# Fitting a nanobody to a phage tail assembly chaperone

How does a binder hold a surface that is rich in acids but also exposes oily side chains? Carboxylates need water or polar partners, while hydrophobic groups favor being covered. This is the problem posed by a tail assembly chaperone from an unclassified Caudoviricetes phage, whose sequence here may be just one domain.

Target: MTMNKTTGQFETADGTVHEGIRIMLQDKLQLERTARIKKWDVQESPFTTTAFLVWHAAKREKITELSFEEFSDQIIDATMDTEGDDSDLAQS

Starting nanobody: QVQLQESGGGLVQAGGSLRLTCALSERINYDSELGWFRQPPGKEREFVASLRWGTGRTHYTDSVKGRFTISRDNAENTLYLQMNSLKTEDTAVYYCAALQKYYYSSEPGPIYWGQGTQVTVSS

A model of the two together, with the target as the first chain:
């Protein structure tokens, strides 16, 4: 069985875009551990959740050396794309 | 139950721009999808654009790609539609729509609709 690929991207303040950052299981597991420690609600903190996943994957790939706090302060936006995540509204 | 309030519609000449705003009465969770539909005169409501609230992934109908941009602001709890290079064919009542998703719910979620805002593009 082939699993759907999730990739992340982020834009720095100078306009540089980093794309194609593979989100792996280990990034999701670290999100869970961190959310428990920080007591944030993954579902009700949507910007934090996506930013953390993209940041952790980017740090693992050595694309950034920033801490999560520094990343959050300096990055214009972070988003993710999962293969097969079609629009429910468009198909309604 | 989320309530949606659109604003920003109006009369604009072809080639012009408008920005629509949708204020949301409640916080929107990660998996939810927000979007815009429109109903041209005498036609059925049609999909325009949507955004997955948490991931930021967007979808657009072909006729608006490159001209319209959907965006979100979590701090303001607001959805936007920036409409550039407007054409007379874009004339419609524009509706904000929300489909809230909960991780554990097996029940199909309803789509919540705003009241609509009129956009009229004159030649």
């Amino acid at each position: 069985m082939t699993m759907n690929k999730t990739t992340g991207q982020f834009e720095t303040a100078d306009g540089t875009v980093h794309e194609g950052i593979r989100i792996m299981l280990q990034d999701k597991l670290q999100l869970e551990r961190t959310a428990r420690i920080k007591k944030w609600d993954v579902q009700e903190s949507p910007f934090t959740t996506t930013a953390f996943l993209v940041w952790h994957a980017a740090k693992r790939e050595k694309i950034t050396e920033l801490s999560f706090e520094e990343f959050s302060d300096q990055i214009i936006d972070a988003t993710m794309d999962t293969e097969g995540d079609d629009s429910d509204l468009a198909q309604s | 139950q989320v309530q949606l309030q659109e604003s920003g519609g109006g009369l604009v000449q072809a080639g012009g721009s408008l920005r629509l705003t949708c204020a949301l009465s409640e916080r929107i969770n990660y998996d939810s999808e927000l979007g815009w539909f429109r109903q041209p005169p005498g036609k059925e409501r049609e999909f325009v654009a949507s955004l997955r609230w948490g991931t930021g992934r967007t979808h657009y109908t072909d006729s608006v790609k490159g001209r319209f941009t959907i965006s979100r602001d979590n701090a303001e709890n607001t959805l936007y539609l920036q409409m550039n290079s407007l054409k007379t064919e874009d004339t419609a009542v524009y509706y904000c729509a929300a489909l809230q998703k909960y991780y554990y719910s097996s029940e199909p979620g309803p789509i919540y609709w705003g009241q609509g805002t009129q956009v009229t593009v004159s030649s």

Numbering runs sequentially along each chain, without an antibody scheme. Every structure and outcome here comes from computation, with no assay behind it.

The target offers a helical patch around Q43 to T50, a strand around M80, and an acidic stretch from D85 to D88 leading into L89. Each design makes one or more swaps in the incumbent, the best binder so far, which is initially the starting nanobody.

## I28→L, Y30→L and Y103→R

Problem: Do I28→L, Y30→L and Y103→R leave binding better or worse?

Solution: Worse, by prediction. In CDR1, binder Y30 lies against target Q43, P46 and T49, hydrogen bonds to T50, and pairs backbones with Q43. Binder I28 only grazes target P46, and Y103 in CDR3 has no lasting contact. Losing the broad ring may matter most, but the variant cannot be placed reliably, so its new contacts are unknown.

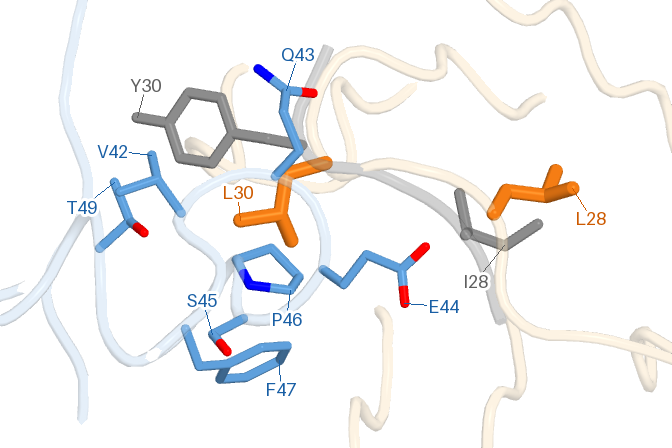
Y30→L and I28→L overlaid on the earlier pose near target Q43, P46 and T49, with old side chains gray, new ones orange and target residues blue. These views use one predicted model apiece and draw its polar contacts as dashes; only those that persist from model to model count as bonds in the text.

## Y30→W, R52→E and R57→K

Problem: Do Y30→W, R52→E and R57→K weaken or strengthen binding?

Solution: They are predicted to weaken it. In CDR2, binder R52 forms salt bridges with target D85 and D88, and binder R57 with target D81. Glutamate at 52 would face acids with a negative charge of its own. Repulsion is plausible, though the swaps are not separated and the pose is uncertain.

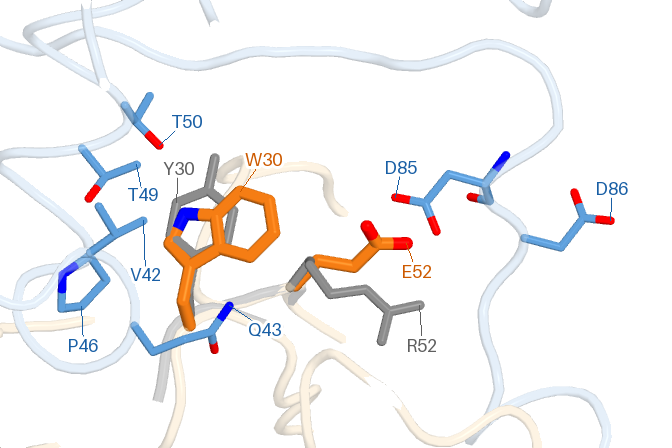
Y30→W and R52→E overlaid on the earlier pose near target Q43, P46, D85 and D86.

## E33→D, G35→I and R52→N

Problem: Suppose E33→D, G35→I and R52→N are introduced. What happens to binding?

Solution: It is expected to weaken greatly, with no dependable pose. Binder E33 hydrogen bonds to target S87 and the backbone of D88 and L89, which shorter aspartate may not reach. Asparagine cannot keep the binder's salt bridges at 52, and isoleucine adds bulk where G35 skims target L89. Any of these could contribute.

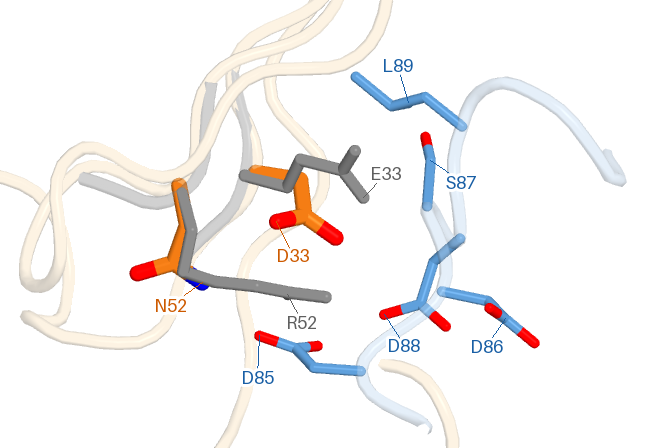
E33→D and R52→N overlaid on the earlier pose beside target D85 through L89.

## L34→A, G54→R and G56→T

Problem: What is the predicted consequence of L34→A, G54→R and G56→T?

Solution: Decline. Binder G54 makes a backbone hydrogen bond to target T50, while binder L34 and G56 merely brush target L89 and T79. Glycine permits tight turns, so replacing it may distort CDR2, although the variant's placement is too doubtful to tell.

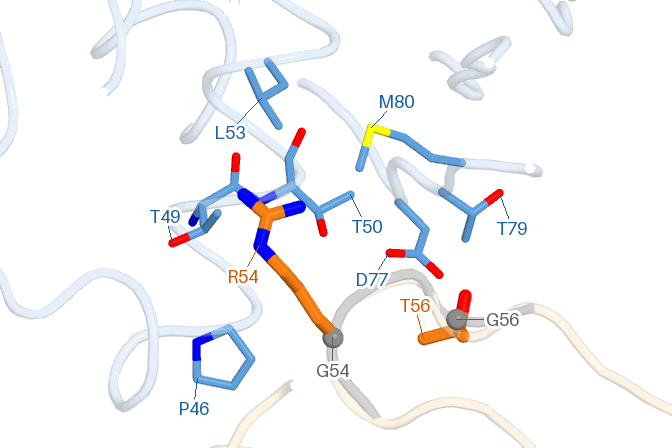
G54→R and G56→T overlaid on the earlier pose near target T50, T79 and M80.

## I111→W

Problem: How does I111→W stack up against the incumbent?

Solution: Behind it in predicted binding. Binder I111 in CDR3 joins F37, F47 and L99 in a hydrophobic pocket around target L89. Tryptophan is oily too, but probably too large for this space, and no convincing arrangement emerges.

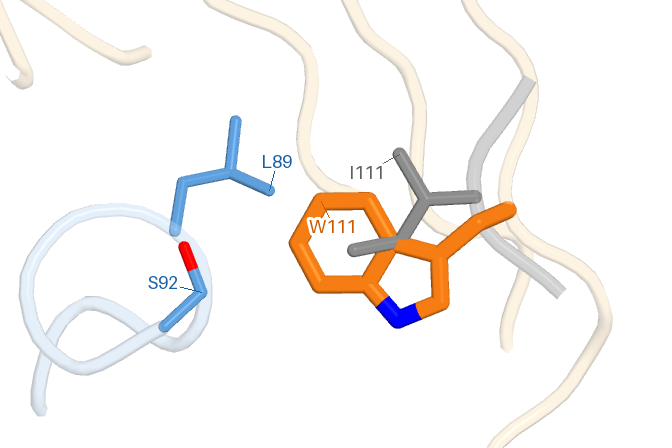
I111→W beside target L89 and S92.

## T55→W

Problem: Does binding survive T55→W intact?

Solution: No, it is predicted to weaken. Binder T55 rests against target M80, and their backbones hydrogen bond. Such pairing requires a close approach, which a large indole may obstruct. The variant has no settled pose to confirm this.

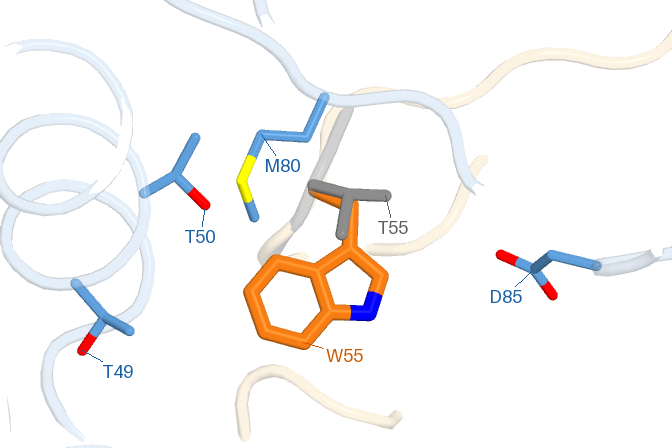
T55→W overlaid on the earlier pose near target T50 and M80.

## D31→E

Problem: Is binding better or worse with D31→E?

Solution: Worse, as modelled, and the binding mode becomes unclear. Binder D31 hydrogen bonds to target Q43. Glutamate keeps the charge but adds a methylene, suggesting that the carboxylate's exact position matters.

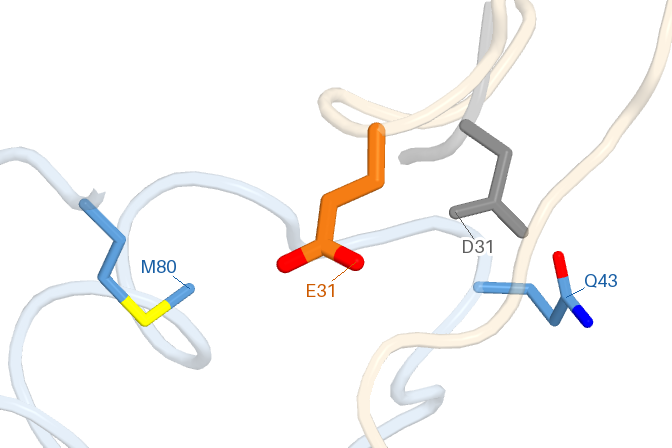
D31→E beside target Q43 and M80.

## Y30→F, D31→N and K101→R

Problem: Do Y30→F, D31→N and K101→R strengthen or weaken binding?

Solution: Predicted binding weakens. Phenylalanine lacks the hydroxyl that binder Y30 offers target T50, asparagine neutralizes the acid facing target Q43, and arginine reshapes binder K101's salt bridge to target D88. All are conservative swaps, yet the pose is unreliable, and none can be singled out.

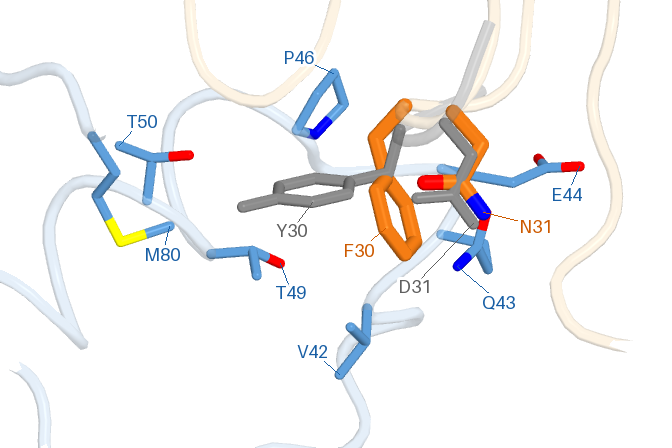
Y30→F and D31→N overlaid on the earlier pose near target Q43, P46 and T50.

## L34→N

Problem: What would happen to binding with L34→N?

Solution: It would probably weaken, as no firm pose is computed. Binder L34 hardly meets target L89, so contacts explain little. This position usually faces into a nanobody's core, where a polar amide could undermine support for CDR1.

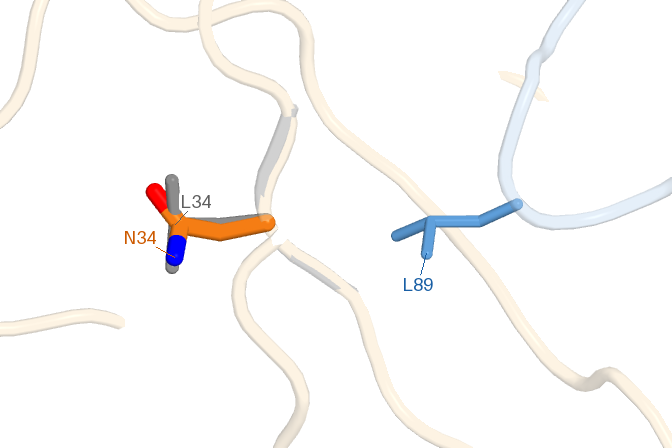
L34→N overlaid on the earlier pose near target L89.

## T55→Q

Problem: Which word describes the predicted effect of T55→Q?

Solution: Decline. Glutamine is polar like binder T55, but longer and without its branch near the backbone. It may fit less snugly against target M80, though its position remains unresolved.

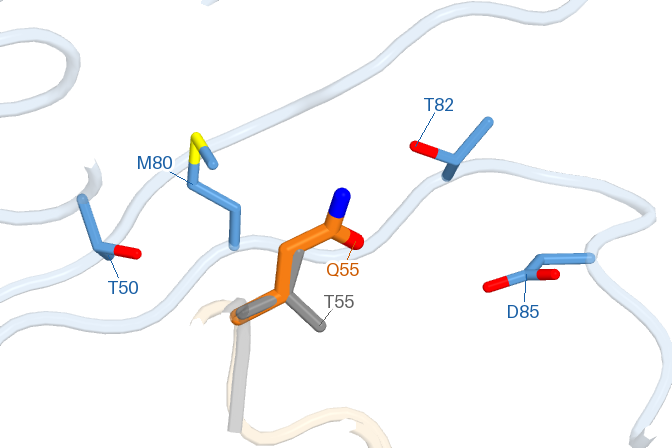
T55→Q near target T50, M80 and T82.

## T55→F

Problem: Where does T55→F stand against the incumbent?

Solution: Behind it, according to the prediction, and without a trustworthy pose. An aromatic ring often suits methionine, yet phenylalanine brings no benefit beside target M80. With tryptophan and glutamine also falling short, binder position 55 appears to favor a compact side chain.

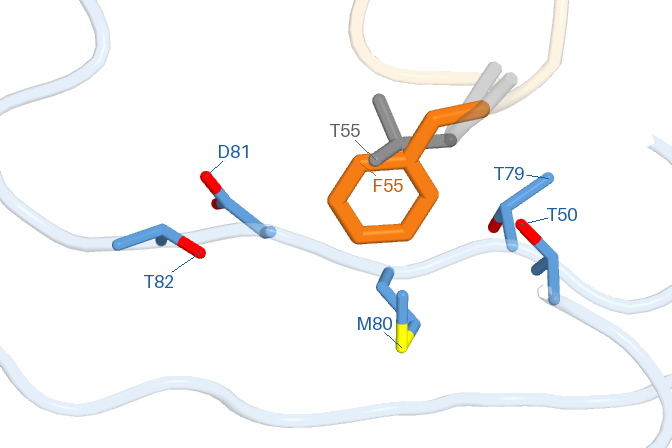
T55→F overlaid on the earlier pose near target T79, M80 and D81.

## N29→D, Y30→H and E33→L

Problem: Does binding come through N29→D, Y30→H and E33→L intact?

Solution: No, it is expected to weaken. Binder N29 only skirts target Q43, and histidine offers target P46 a smaller ring than Y30 does. Leucine removes binder E33's like charge near target D88, but also its side-chain hydrogen bonding around S87. That may be a poor trade, though the uncertain pose leaves the cause open.

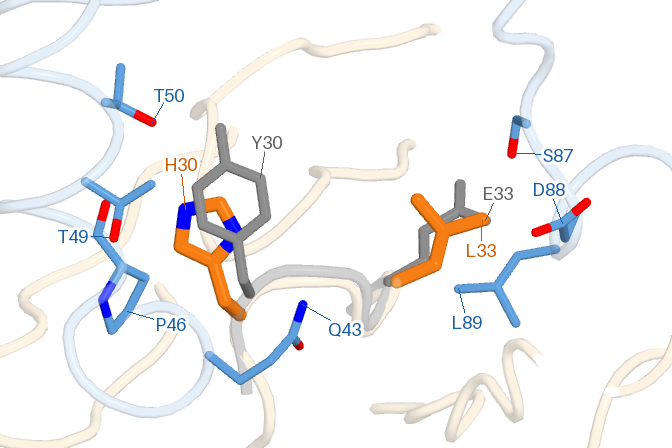
Y30→H and E33→L overlaid on the earlier pose near target Q43, P46, S87 and L89.

## R57→Q

Problem: Does R57→Q leave binding better or worse?

Solution: Far better, by prediction, and this design becomes the incumbent. Like the arginine, binder Q57 lies against target D81 and D85 and hydrogen bonds to the T82 backbone. It gives up the salt bridge to D81 and the bond to the D85 backbone. Elsewhere, binder L99 gains contact with target D88, while binder S50 loses its contact with target L89.

These contacts do not readily explain so large a gain. Exposed salt bridges can be worth little because water competes for both charges, and a shorter, neutral side chain may let the loop settle more easily.

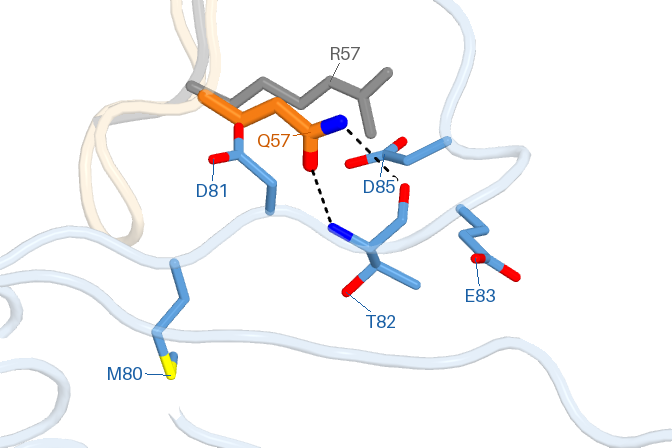
R57→Q beside target D81, T82 and D85.

## Y30→L, T55→F and K101→G

Problem: With Q57 carried forward, do Y30→L, T55→F and K101→G weaken or strengthen binding?

Solution: They weaken predicted binding sharply, leaving no credible pose. The binder loses its ring against target P46, adds bulk beside target M80, and drops K101's salt bridge to target D88. T55→F is unfavorable alone in the starting nanobody, but its share here is unknown.

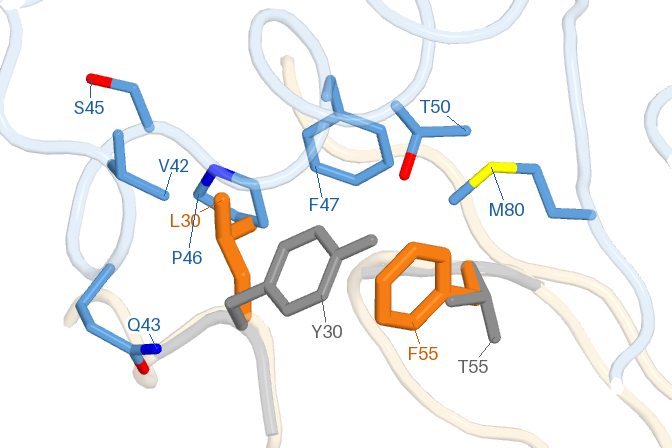
Y30→L and T55→F overlaid on the earlier pose near target Q43, P46 and M80.

## D31→K

Problem: Suppose D31→K is introduced. How does binding respond?

Solution: It is expected to fall steeply, and the complex is poorly defined. Lysine replaces the binder's short hydrogen-bond acceptor at target Q43 with a long, positive donor. Together with the glutamate result, this suggests that aspartate's local fit matters more than the target's overall acidity.

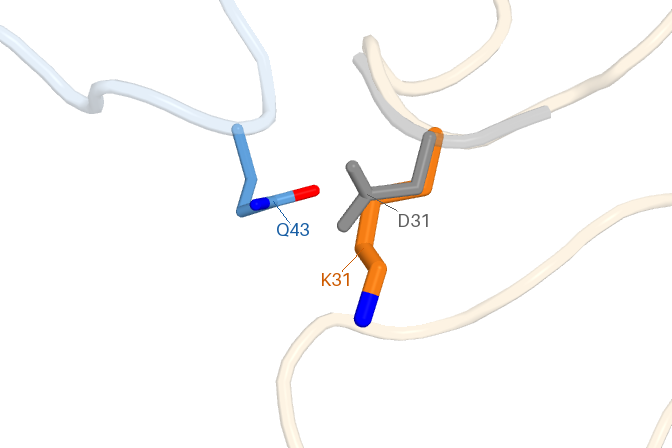
D31→K overlaid on the earlier pose beside target Q43.

## Y30→N

Problem: What is predicted for Y30→N?

Solution: Decline, and a large one. Asparagine can hydrogen bond, but cannot match the surface that binder Y30 spreads over target Q43, P46 and T49. Although no reliable pose results, this lone swap points to the ring's importance.

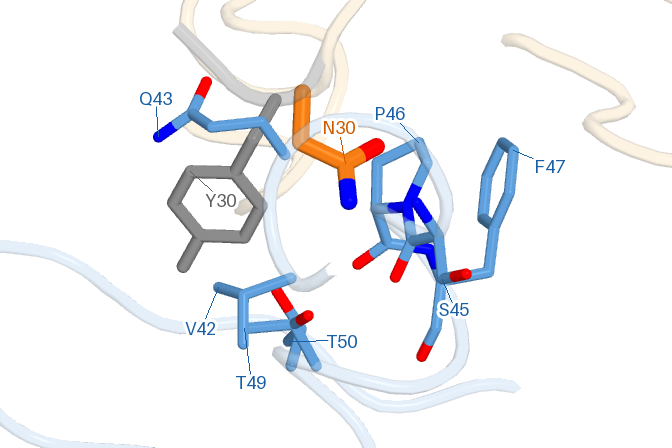
Y30→N overlaid on the earlier pose near target Q43, P46 and T49.

## E33→D, R52→Q and G56→D

Problem: How do E33→D, R52→Q and G56→D compare with the incumbent?

Solution: Far behind it in predicted binding, with no clear placement. The binder shortens its reach toward target S87, loses the positive charge at target D85 and D88, and adds an acid near target T79. A more negative face plausibly suits this acidic region poorly, but the effects cannot be separated.

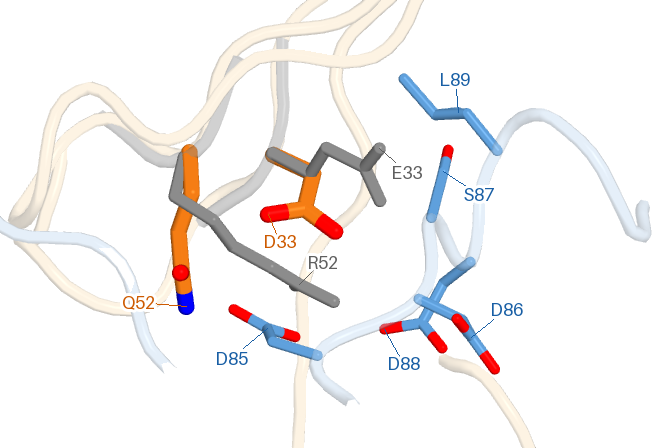
E33→D and R52→Q overlaid on the earlier pose beside target D85 through L89.

## R52→H, H59→L and K101→N

Problem: Does binding withstand R52→H, H59→L and K101→N?

Solution: No, it is predicted to weaken greatly. Mostly neutral histidine and asparagine replace the binder's charged partners for target D85 and D88. Binder H59 lies along target D86 and S87 and hydrogen bonds to the D85 backbone, a bond leucine's side chain cannot make. The pose is doubtful, but the acidic loop is probably left short of partners.

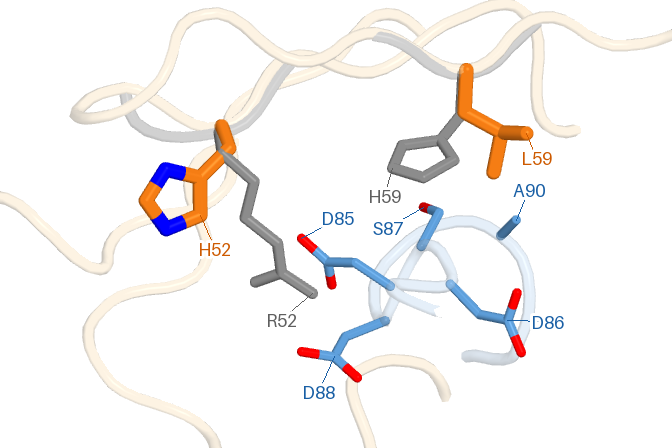
R52→H and H59→L overlaid on the earlier pose near target D85 through D88.

## N29→L, Y30→F and Y103→S

Problem: Do N29→L, Y30→F and Y103→S leave binding better or worse?

Solution: Better, by prediction, making this design the incumbent. Binder L29 settles against target Q43 and E44, where asparagine made only glancing contact. Binder F30 loses the hydrogen bond to target T50 but keeps the backbone pairing with Q43 and the ring's contacts with Q43, P46 and T49. Binder S103 just brushes target Q43. Elsewhere, binder R27 gains a salt bridge to target E44, and binder L99 loses contact with target D88.

Closer packing on the helical patch may explain the gain, though no single swap can take the credit. Y30→F also appears in an earlier, weaker design, so the accompanying residues evidently matter.

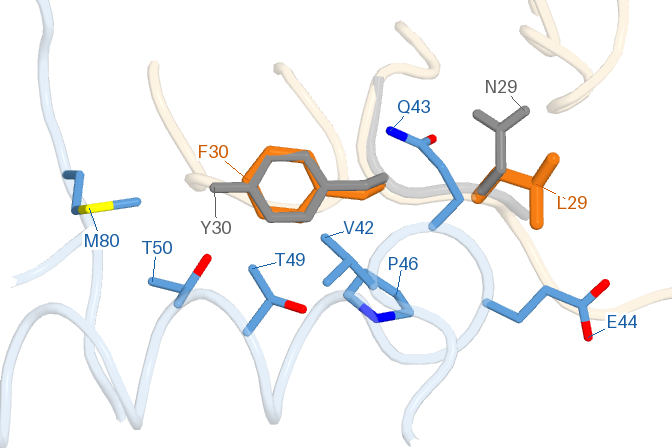
Y30→F and N29→L beside target Q43, E44, P46 and T49.

## What this target wants from a binder

The best design carries N29→L, Y30→F, R57→Q and Y103→S. It is predicted to bind far better than the starting nanobody, with a confidently modelled interface.

Final nanobody: QVQLQESGGGLVQAGGSLRLTCALSERILFDSELGWFRQPPGKEREFVASLRWGTGQTHYTDSVKGRFTISRDNAENTLYLQMNSLKTEDTAVYYCAALQKYSYSSEPGPIYWGQGTQVTVSS

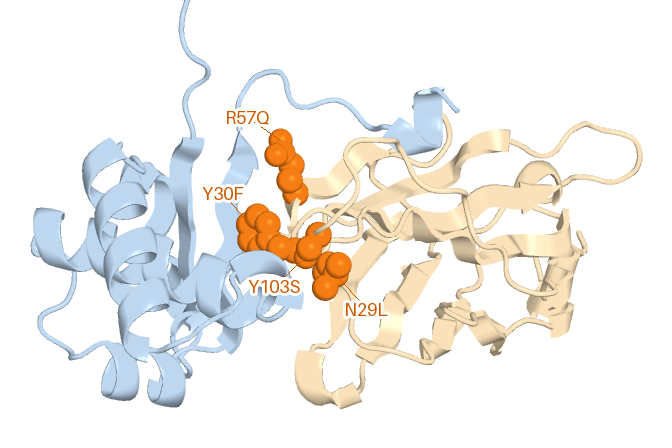
The whole final complex, with the target pale blue, the binder pale orange and side chains that differ from the start as orange spheres.

At the helical patch, the predictions favor a six-membered aromatic ring at binder position 30, with the hydroxyl dispensable in the final context, and aspartate at 31 for target Q43. Binder L29 and R27 extend the contact to target E44, while binder W53, R72 and N74 meet target F47.

Along the strand, they favor compact threonine at binder position 55 against target M80, flanked by the original glycines. At 57, neutral glutamine beats arginine, the clearest gain from a single swap.

At the acidic loop, the favored designs keep positive R52 and K101 for target D85 and D88, with E33 and H59 supplying hydrogen bonds. These binder residues change only in combinations, so their individual worth is less certain. Target L89 sits among binder F37, F47, L99 and I111, a hydrophobic pocket that seems to have little spare room.

The predictions argue against larger side chains at binder positions 55 and 111, asparagine at 30 or 34, glutamate or lysine at 31, and stripping the charges that face target D85 and D88. Acidic as this target is, they favor positive charge only where it fits.